# Lab notebook: a three-helix minibinder on an AraC family regulator

The most distinctive feature of this site is a phenylalanine in the middle of a target helix, with two more phenylalanines further back toward the N-terminus. Basic residues surround them. The target is an AraC family transcriptional regulator, possibly a single domain of it; proteins of this family are known for binding DNA through helix-turn-helix motifs.

Target sequence: MSRTSFTLKFKEKVAVFAIEYLTRWRMTVAGDRLVNSSTSVSAIARSLGYESQSAFSAAFKRVKGCSPRQYGPDGQSVGGAALVN

The binder is a 92-residue minibinder built from helices.

Starting binder sequence: SDEADDKLLEYSKKIYDKLNEAEDVMNIDDLAIQIEWFKDFKKSVKDIIDEGEDEDLEDDMKEVFEALKALYAFIKVILKVLKKKKDEEDSQ

Computed backbone of the complex, before any changes:
């Protein structure tokens, strides 16, 4: 890889890393709101900048390992095992 | 100088590889392990910045150097967040 190509890839890698960490942080904030408030999944998704609840739920499941509905205090819709893990 | 540019390029390739490793570290379910790893990562980046601070670098390597400084600042933010979460976990 040329030095010029590496320079561009390195800058991109740092930016992508920052974006991924921010995504993980947003899911942490979302998880806290799901457990500690009555805020709806759709309202949380909007407050975190997601254009749809589906996009939010996919990102949340990728990061937290379960859907937002399974994670919150009303996890009775799928089963509460995710809240224990 | 050519030697300073070559050194920074070589170090930056190692940091690039560490960024890939960082994704795996973020998945570890133990905050203390994550904190220790990011402390070590922060030190590695700081040492490179300190070594390059007084060097005459070509423009492209100056851009890499600035990206390293931005990364260092971001790792400090990561550590602040992790330590706060660890403190909250320990309080329960």
């Amino acid at each position: 890889m040329s030095r010029t190509s590496f320079t561009l890839k390195f800058k991109e890698k740092v930016a992508v890393f920052a974006i991924e960490y921010l995504t993980r942080w947003r899911m942490t904030v979302a998880g806290d709101r799901l457990v500690n408030s009555s805020t709806s999944v759709s309202a949380i998704a909007r407050s975190l900048g997601y254009e749809s609840q589906s996009a939010f739920s996919a990102a949340f499941k990728r990061v937290k390992g379960c859907s937002p509905r399974q994670y919150g205090p009303d996890g009775q819709s799928v089963g509460g095992a995710a809240l224990v893990n | 100088s050519d030697e300073a540019d070559d050194k920074l390029l070589e170090y930056s390739k190692k940091i690039y590889d560490k960024l890939n490793e960082a994704e795996d570290v973020m998945n570890i379910d133990d905050l203390a392990i994550q904190i220790e790893w990011f402390k070590d990562f922060k030190k590695s980046v700081k040492d490179i910045i300190d070594e390059g601070e007084d060097e005459d670098l070509e423009d492209d390597m100056k851009e890499v150097f600035e990206a390293l400084k931005a990364l260092y600042a971001f790792i400090k933010v990561i550590l602040k967040v992790l330590k706060k979460k660890k403190d909250e976990e320990d309080s329960q």

The central phenylalanine is the target's Phe17, and the other two are its Phe6 and Phe10. Arg3, Lys9, Lys11, Lys13 and Arg24 supply positive charge nearby, while Tyr21 and Trp25 extend the aromatic surface. In the starting model, binder helices 1 and 3 made most of the contacts, and helix 2 added Phe38 against the target's Phe17.

Both the structures and the changes in binding came from a prediction model; nothing was measured in the lab. Each variant was compared with the parent, meaning the best design so far, which at first was the starting design.

## L19Q/D60A

The L19Q/D60A variant was predicted to bind far worse than the parent, which stayed in place. In the parent, binder Leu19 on helix 1 covered the target's Lys13, Val14 and Phe17, while binder Asp60 on helix 3 formed a salt bridge with the target's Arg3. The variant's interface could not be modelled with confidence. A likely factor is that alanine carries no charge to pair with Arg3, but the two mutations were not separated.

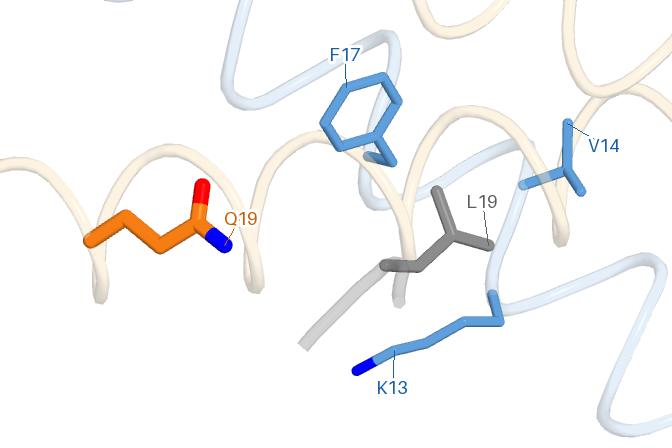
Close-up of L19Q near the target's Lys13, Val14 and Phe17, with the old side chain gray, the new one orange, the target blue, and the variant laid onto the earlier design's pose. Throughout, dashed lines are the polar contacts of just the one model drawn; a bond that most other predictions lack is treated as absent in the text.

## L9K/V64A

The L9K/V64A variant ranked far worse in the prediction, and the parent was kept. Binder Leu9, on helix 1, had rested on the target's Arg3 and Phe6; binder Val64, on helix 3, had touched Thr7 and Phe10. Neither new side chain had a reliable modelled position. Lysine probably suited position 9 poorly because it brings positive charge toward Arg3, though V64A may have contributed.

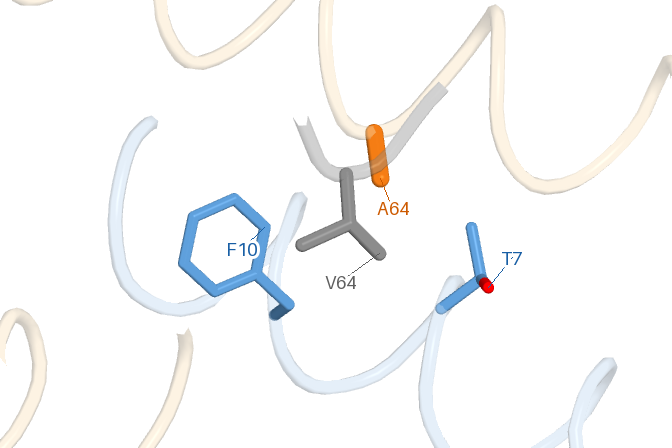
Close-up of V64A near the target's Thr7 and Phe10.

## A22I/E58D

The A22I/E58D variant came out far behind in the prediction, so the parent did not change. Binder Ala22, on helix 1, had sat against the target's Phe17, and binder Glu58, in a loop, had made only slight contact with Arg3. The model gave no dependable placement for either replacement. Isoleucine's extra bulk beside Phe17 is a plausible cause, since E58D preserves the charge.

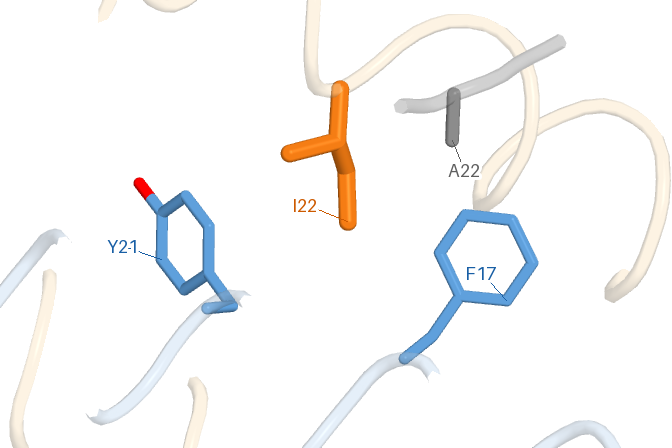
Close-up of A22I near the target's Phe17 and Tyr21.

## N27K/V81I

The N27K/V81I variant was predicted to bind better than the parent and was carried forward as the new parent. On helix 1, Asn27 had hydrogen-bonded to the target's Arg24; Lys27 instead placed a second positive charge near it, which would not ordinarily be expected to help. On helix 3, Ile81 kept Val81's contact with the target's Trp25. Binder Asp60 also gained contact with Thr7. The larger isoleucine may have covered Trp25 more fully, but the mutations were never tested apart.

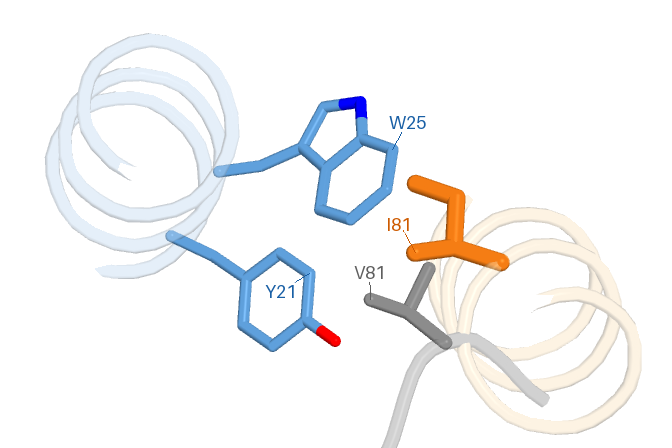
Close-up of V81I near the target's Tyr21 and Trp25.

## Y16T/L71Y

The Y16T/L71Y variant was computed to be strongly unfavorable, and the parent was retained. Binder Tyr16, on helix 1, had spanned the target's Phe6, Lys9, Phe10 and Lys13; binder Leu71, on helix 3, had met Val14. No trustworthy contacts were modelled for the replacements. Threonine lacks the aromatic ring that covered this broad patch, which may explain part of the loss.

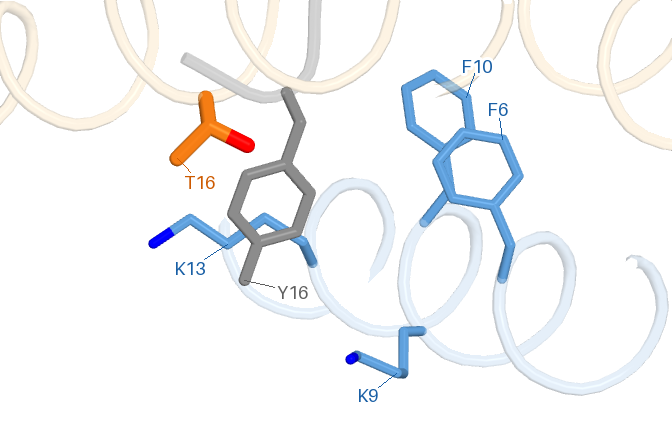
Close-up of Y16T near the target's Phe6, Lys9, Phe10 and Lys13.

## D60G/E63R

The D60G/E63R variant was predicted to bind far worse, leaving the parent unchanged. Both positions lie on binder helix 3. Asp60 had paired with the target's Arg3 and touched Thr7, while Glu63 had formed a salt bridge with Lys11. The variant's contacts could not be assigned confidently. Together the mutations removed one negative charge and reversed another opposite basic residues, a probable source of the decline.

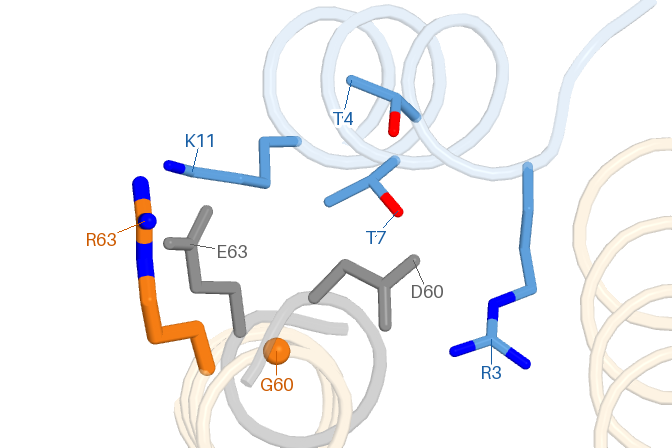
Close-up of D60G and E63R near the target's Arg3, Thr4, Thr7 and Lys11, with the variant laid onto the earlier design's pose.

## M61I/V64Y/F74L/L82M

For the M61I/V64Y/F74L/L82M variant, all on helix 3, predicted binding was greatly reduced, and the parent stayed. Ile61 kept Met61's contact with the target's Arg3, and Met82 kept Leu82's slight contact with Tyr21. Tyr64 gave up Thr7 but reached Phe6 as well as Phe10. Leu74 kept Phe17 and Ala18 but lost the Tyr21 and Leu22 contacts of Phe74, perhaps because it is smaller and has no ring.

Elsewhere, binder Leu9 lost Arg3 and Phe6, and Ser12 lost Phe10. New contacts to Arg3 from Leu8 and, through a salt bridge, Glu58 did not offset the overall decline.

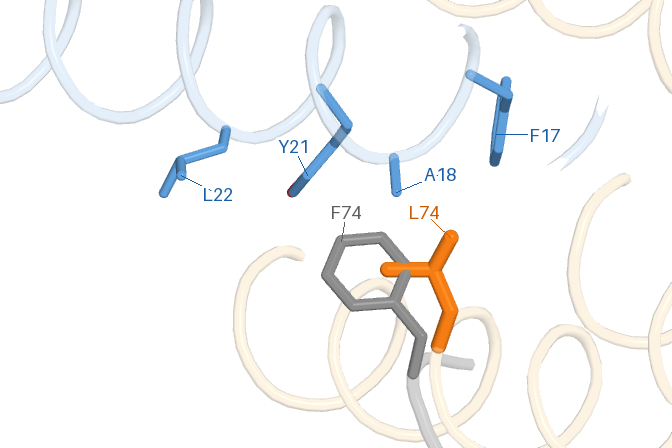
Close-up of F74L near the target's Phe17, Ala18, Tyr21 and Leu22.

## K13E/L19Q

The K13E/L19Q variant ranked far worse than the parent, which remained the reference. Both mutations were on binder helix 1, where Lys13 had lain against the target's Phe6 and Leu19 against Lys13, Val14 and Phe17. Neither replacement could be placed with confidence. Polar glutamine is a poor match for Val14 and Phe17, a reasonable partial explanation, although L19Q had again been tried only alongside another mutation.

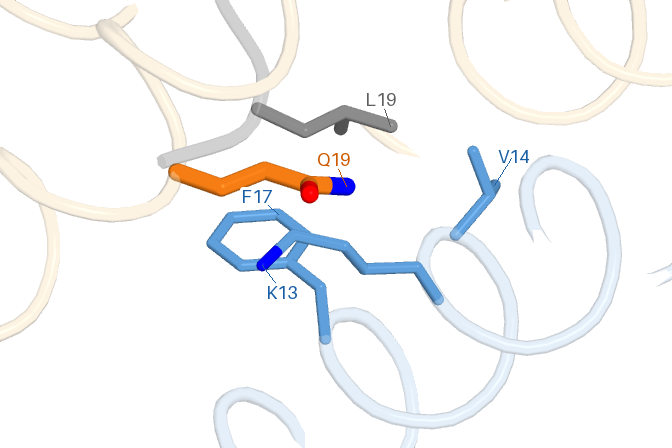
Close-up of L19Q near the target's Lys13, Val14 and Phe17.

## D5N/Y16L/E23M/D60L

The D5N/Y16L/E23M/D60L variant was predicted to bind far worse, and the parent was kept. Asp5 had made slight contact with the target's Arg3. Tyr16 had covered Phe6, Lys9, Phe10 and Lys13. Glu23 had bridged to Lys13 and touched Phe17, while Asp60 had paired with Arg3 and met Thr7. The new interface was not confidently resolved. Removing three negative charges from a binder facing a basic surface probably hurt, but the individual effects were not isolated.

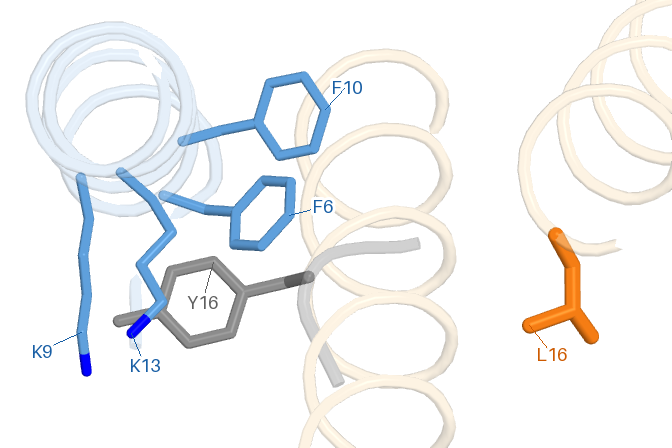
Close-up of Y16L near the target's Phe6, Lys9, Phe10 and Lys13, with the variant laid onto the earlier design's pose.

## K27Y/F74V

The K27Y/F74V variant came out behind the parent in the prediction, by a plain rather than a large margin, and was not carried forward. Tyr27 gained a hydrogen bond to the target's Arg24, where Lys27 had placed like charge. Val74 retained Phe17 and Ala18 but lost Phe74's contacts with Tyr21 and Leu22. Binder Ala67 gained Lys11, and Leu71 gained Phe17. Valine's smaller surface may have outweighed these gains.

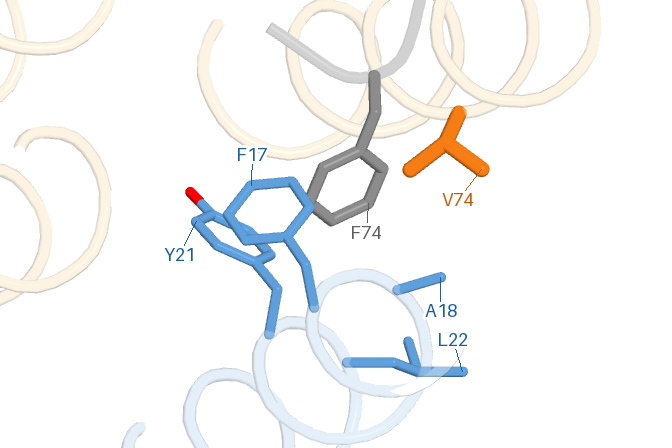
Close-up of F74V near the target's Phe17, Ala18, Tyr21 and Leu22.

## D5F/L71M

The D5F/L71M variant was computed to be far less favorable, so the parent held. Phe5 reached the target's Arg3 and Phe6, and Met71 kept Leu71's contact with Val14. Arg3 also gained a hydrogen bond from the backbone of binder Ser1 and salt bridges with Asp2 and Glu58. In exchange, Leu9 lost Arg3, while Lys13 and Tyr16 both lost Phe6. The bulky Phe5 may have disturbed contacts already present around Phe6.

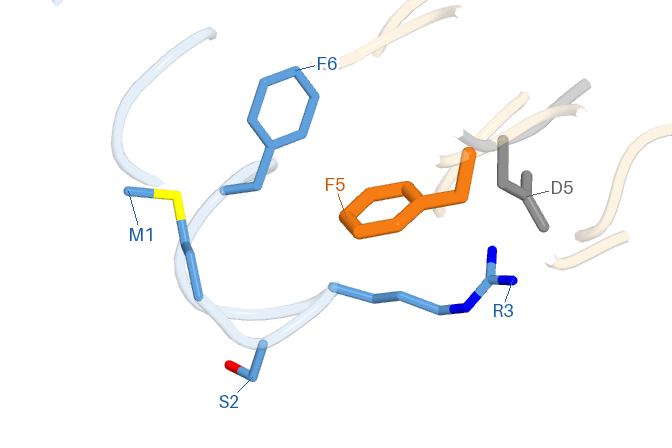
Close-up of D5F near the target's Met1, Ser2, Arg3 and Phe6, with the old binder laid onto the new pose.

## D60N/M61K/E63P/F74P

The D60N/M61K/E63P/F74P variant was predicted to bind far worse than the unchanged parent. All four positions were on helix 3. Asp60 and Glu63 had formed salt bridges with the target's Arg3 and Lys11; Met61 had lain on Arg3, and Phe74 on Phe17, Ala18, Tyr21 and Leu22. None of the replacements had a confident modelled position. Proline generally disrupts helices, so two of them here offer a likely, though unisolated, reason.

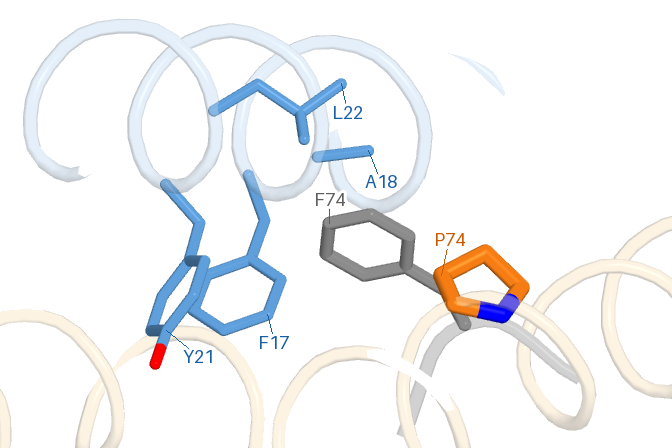
Close-up of F74P near the target's Phe17, Ala18, Tyr21 and Leu22, with the variant laid onto the earlier design's pose.

## D5G/I78A

With D5G/I78A, predicted binding was greatly reduced, and the parent remained in place. Gly5 kept the same slight contact with the target's Arg3 as Asp5. On helix 3, Ile78 had rested on Phe17 and Tyr21, whereas Ala78 lost Phe17 and only grazed Tyr21. Binder Leu71 gained contact with Phe17. Alanine's small side chain probably left too little hydrophobic contact, although D5G also removed a negative charge.

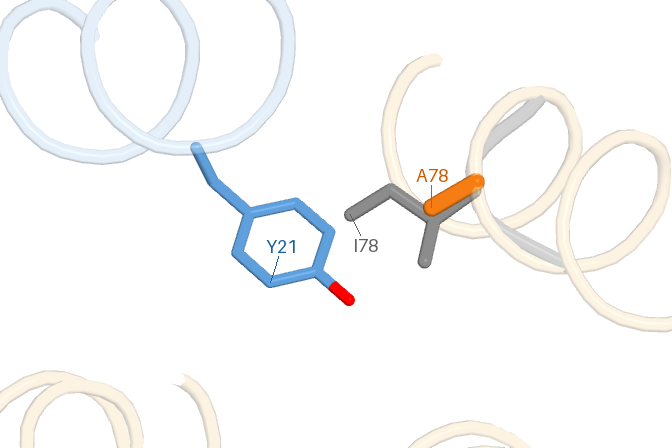
Close-up of I78A near the target's Tyr21, with the old binder laid onto the new pose.

## L9H/E23M/F38Y/V64I

The L9H/E23M/F38Y/V64I variant ranked better than the parent in the prediction and replaced it. His9 kept Leu9's contacts with the target's Arg3 and Phe6, and Tyr38, on helix 2, kept Phe38's contact with Phe17. Met23 lost Glu23's salt bridge with Lys13 but held on to Phe17 and added Glu20. Ile64 kept Thr7 and Phe10 and added Phe6. Binder Leu71 also gained Phe17. Isoleucine's extra size may have helped at position 64, but the gain belongs to the combination.

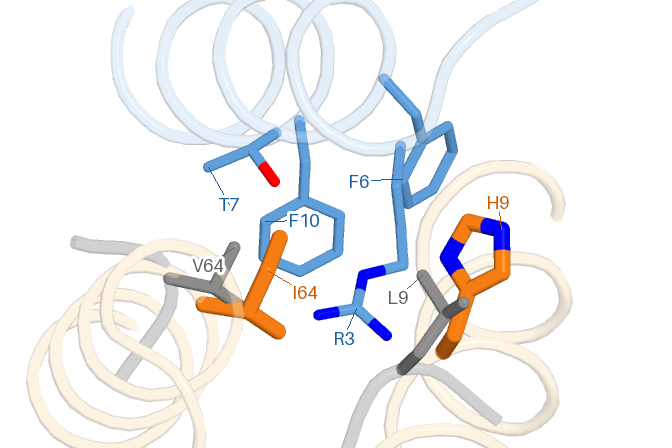
Close-up of V64I and L9H near the target's Arg3, Phe6, Thr7 and Phe10.

## Y16V/M26E/L71Y/K85A

The Y16V/M26E/L71Y/K85A variant was predicted to bind far worse, and the parent was retained. Tyr16 had covered the target's Phe6, Lys9, Phe10 and Lys13; Met26 had touched Phe17, Glu20, Tyr21 and Arg24. On helix 3, Leu71 had met Val14 and Phe17, and Lys85 had lain along Trp25. The replacements had no reliable modelled contacts. Valine's lack of an aromatic ring may have mattered, but four simultaneous mutations leave the cause open.

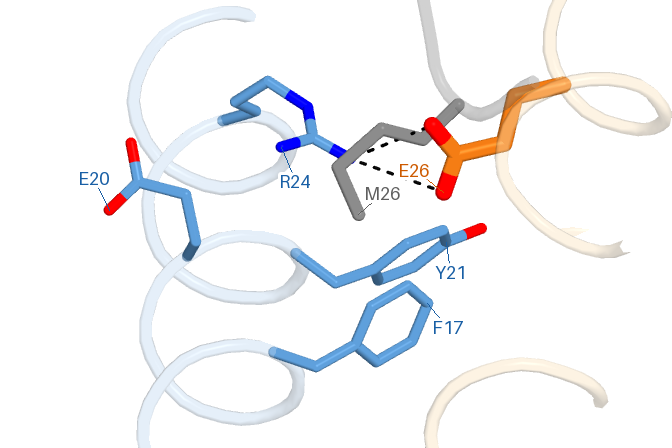
Close-up of M26E near the target's Phe17, Glu20, Tyr21 and Arg24.

## D6N/H9F

For D6N/H9F, predicted binding was essentially unchanged, and the parent was kept. Asn6 made the same slight contact with the target's Arg3 as Asp6, and Phe9 met Arg3 and Phe6 just as His9 had. Both side chains at position 9 are aromatic, which may explain why they appeared interchangeable here.

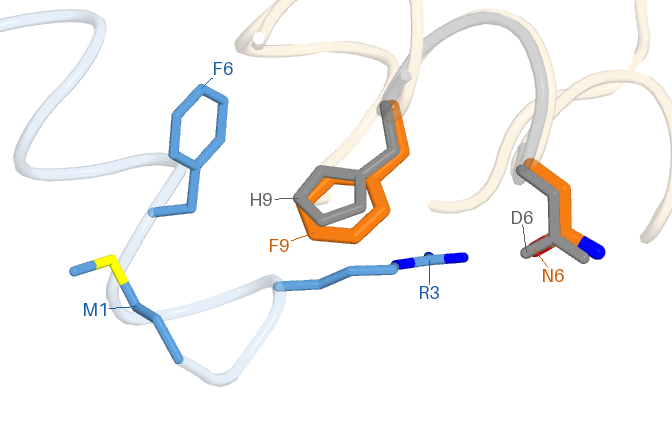
Close-up of H9F and D6N near the target's Met1, Arg3 and Phe6.

## D5Q/S12N/L68M/I78V

The D5Q/S12N/L68M/I78V variant ranked far worse, leaving the parent as it was. Gln5 still made slight contact with the target's Arg3, and Met68 still touched Phe10. Asn12 kept Phe6 but lost Phe10; Val78 kept Tyr21 but lost Phe17. His9 and Met61 both lost Arg3, despite a new salt bridge there from Glu58. Reduced contact with the target's phenylalanines may account for some of the decline.

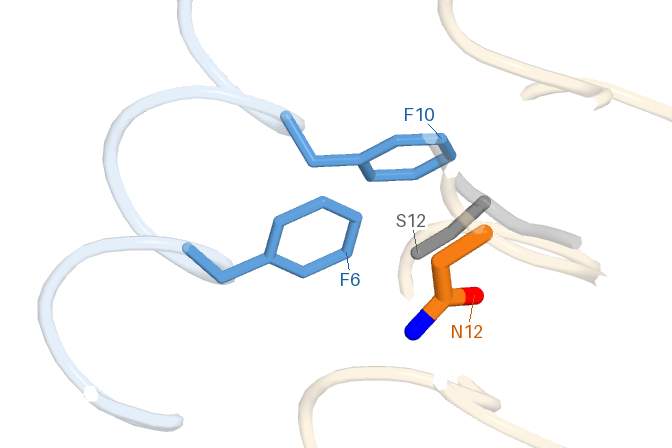
Close-up of S12N near the target's Phe6 and Phe10.

## D5W/E63T/L71F/K85Y

The D5W/E63T/L71F/K85Y variant was predicted to bind worse than the parent, though not drastically so, and was not adopted. Trp5 reached the target's Arg3 and Phe6, Phe71 kept Val14 and Phe17, and Tyr85 added Thr28 to Trp25. Thr63 touched Thr7 and Lys11 but lost Glu63's salt bridge, a possible reason for the drop. Arg3 gained salt bridges with Asp2 and Glu58 and contact with Asp60, but lost His9 and Met61; Tyr16 lost Phe6.

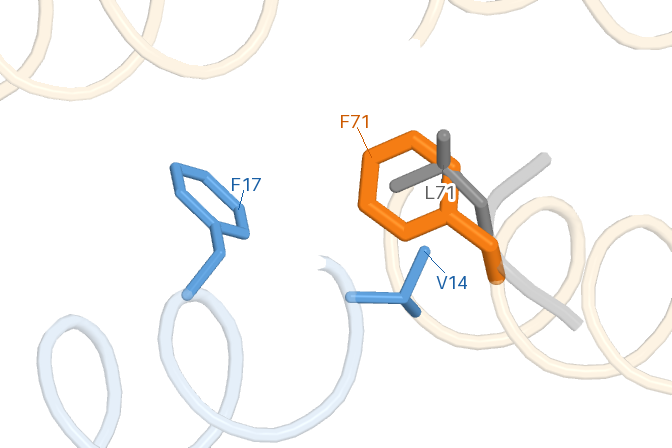
Close-up of L71F near the target's Val14 and Phe17.

## The overall best design

The best-ranked design was the L9H/E23M/F38Y/V64I variant, which also carried N27K and V81I from the earlier parent. It was predicted to bind far better than the starting design, with a confidently modelled interface.

Final binder sequence: SDEADDKLHEYSKKIYDKLNEAMDVMKIDDLAIQIEWYKDFKKSVKDIIDEGEDEDLEDDMKEIFEALKALYAFIKVILKILKKKKDEEDSQ

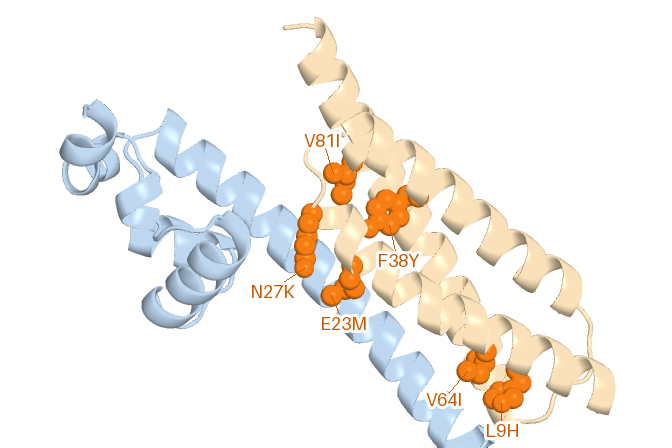
The whole final complex, with the target pale blue, the binder pale orange, and the side chains that differ from the start shown as orange spheres.

## What this target wants from a binder

The predictions favor a hydrophobic surface over the target's Phe6, Phe10 and Phe17, flanked by acidic side chains. On helix 1, Tyr16 looks central: threonine, leucine and valine all appeared in far worse variants. Leu19 should probably stay hydrophobic, since glutamine failed in both combinations tried. Position 9 accepted leucine, histidine or phenylalanine, but lysine next to Arg3 is best avoided.

On helix 3, a large aromatic side chain is favored at 74, where leucine, valine and proline all ranked behind phenylalanine. Isoleucine is the best-supported choice at 64, with alanine and tyrosine both in losing variants, and at 78, where alanine and valine fared poorly. Leucine remains the safest choice at 71. Isoleucine at 81 suits Trp25.

For charge, keep Asp60 opposite Arg3 and Glu63 opposite Lys11; every replacement tried at either position ranked worse. Not every salt bridge seems essential, however: Glu23 gave way to methionine in the best design. Extra contacts with Arg3 are no guarantee either, as the bulky residues tried at position 5 showed.

Most of these lessons come from combined mutations, so they are leads for single-mutation tests, not settled rules.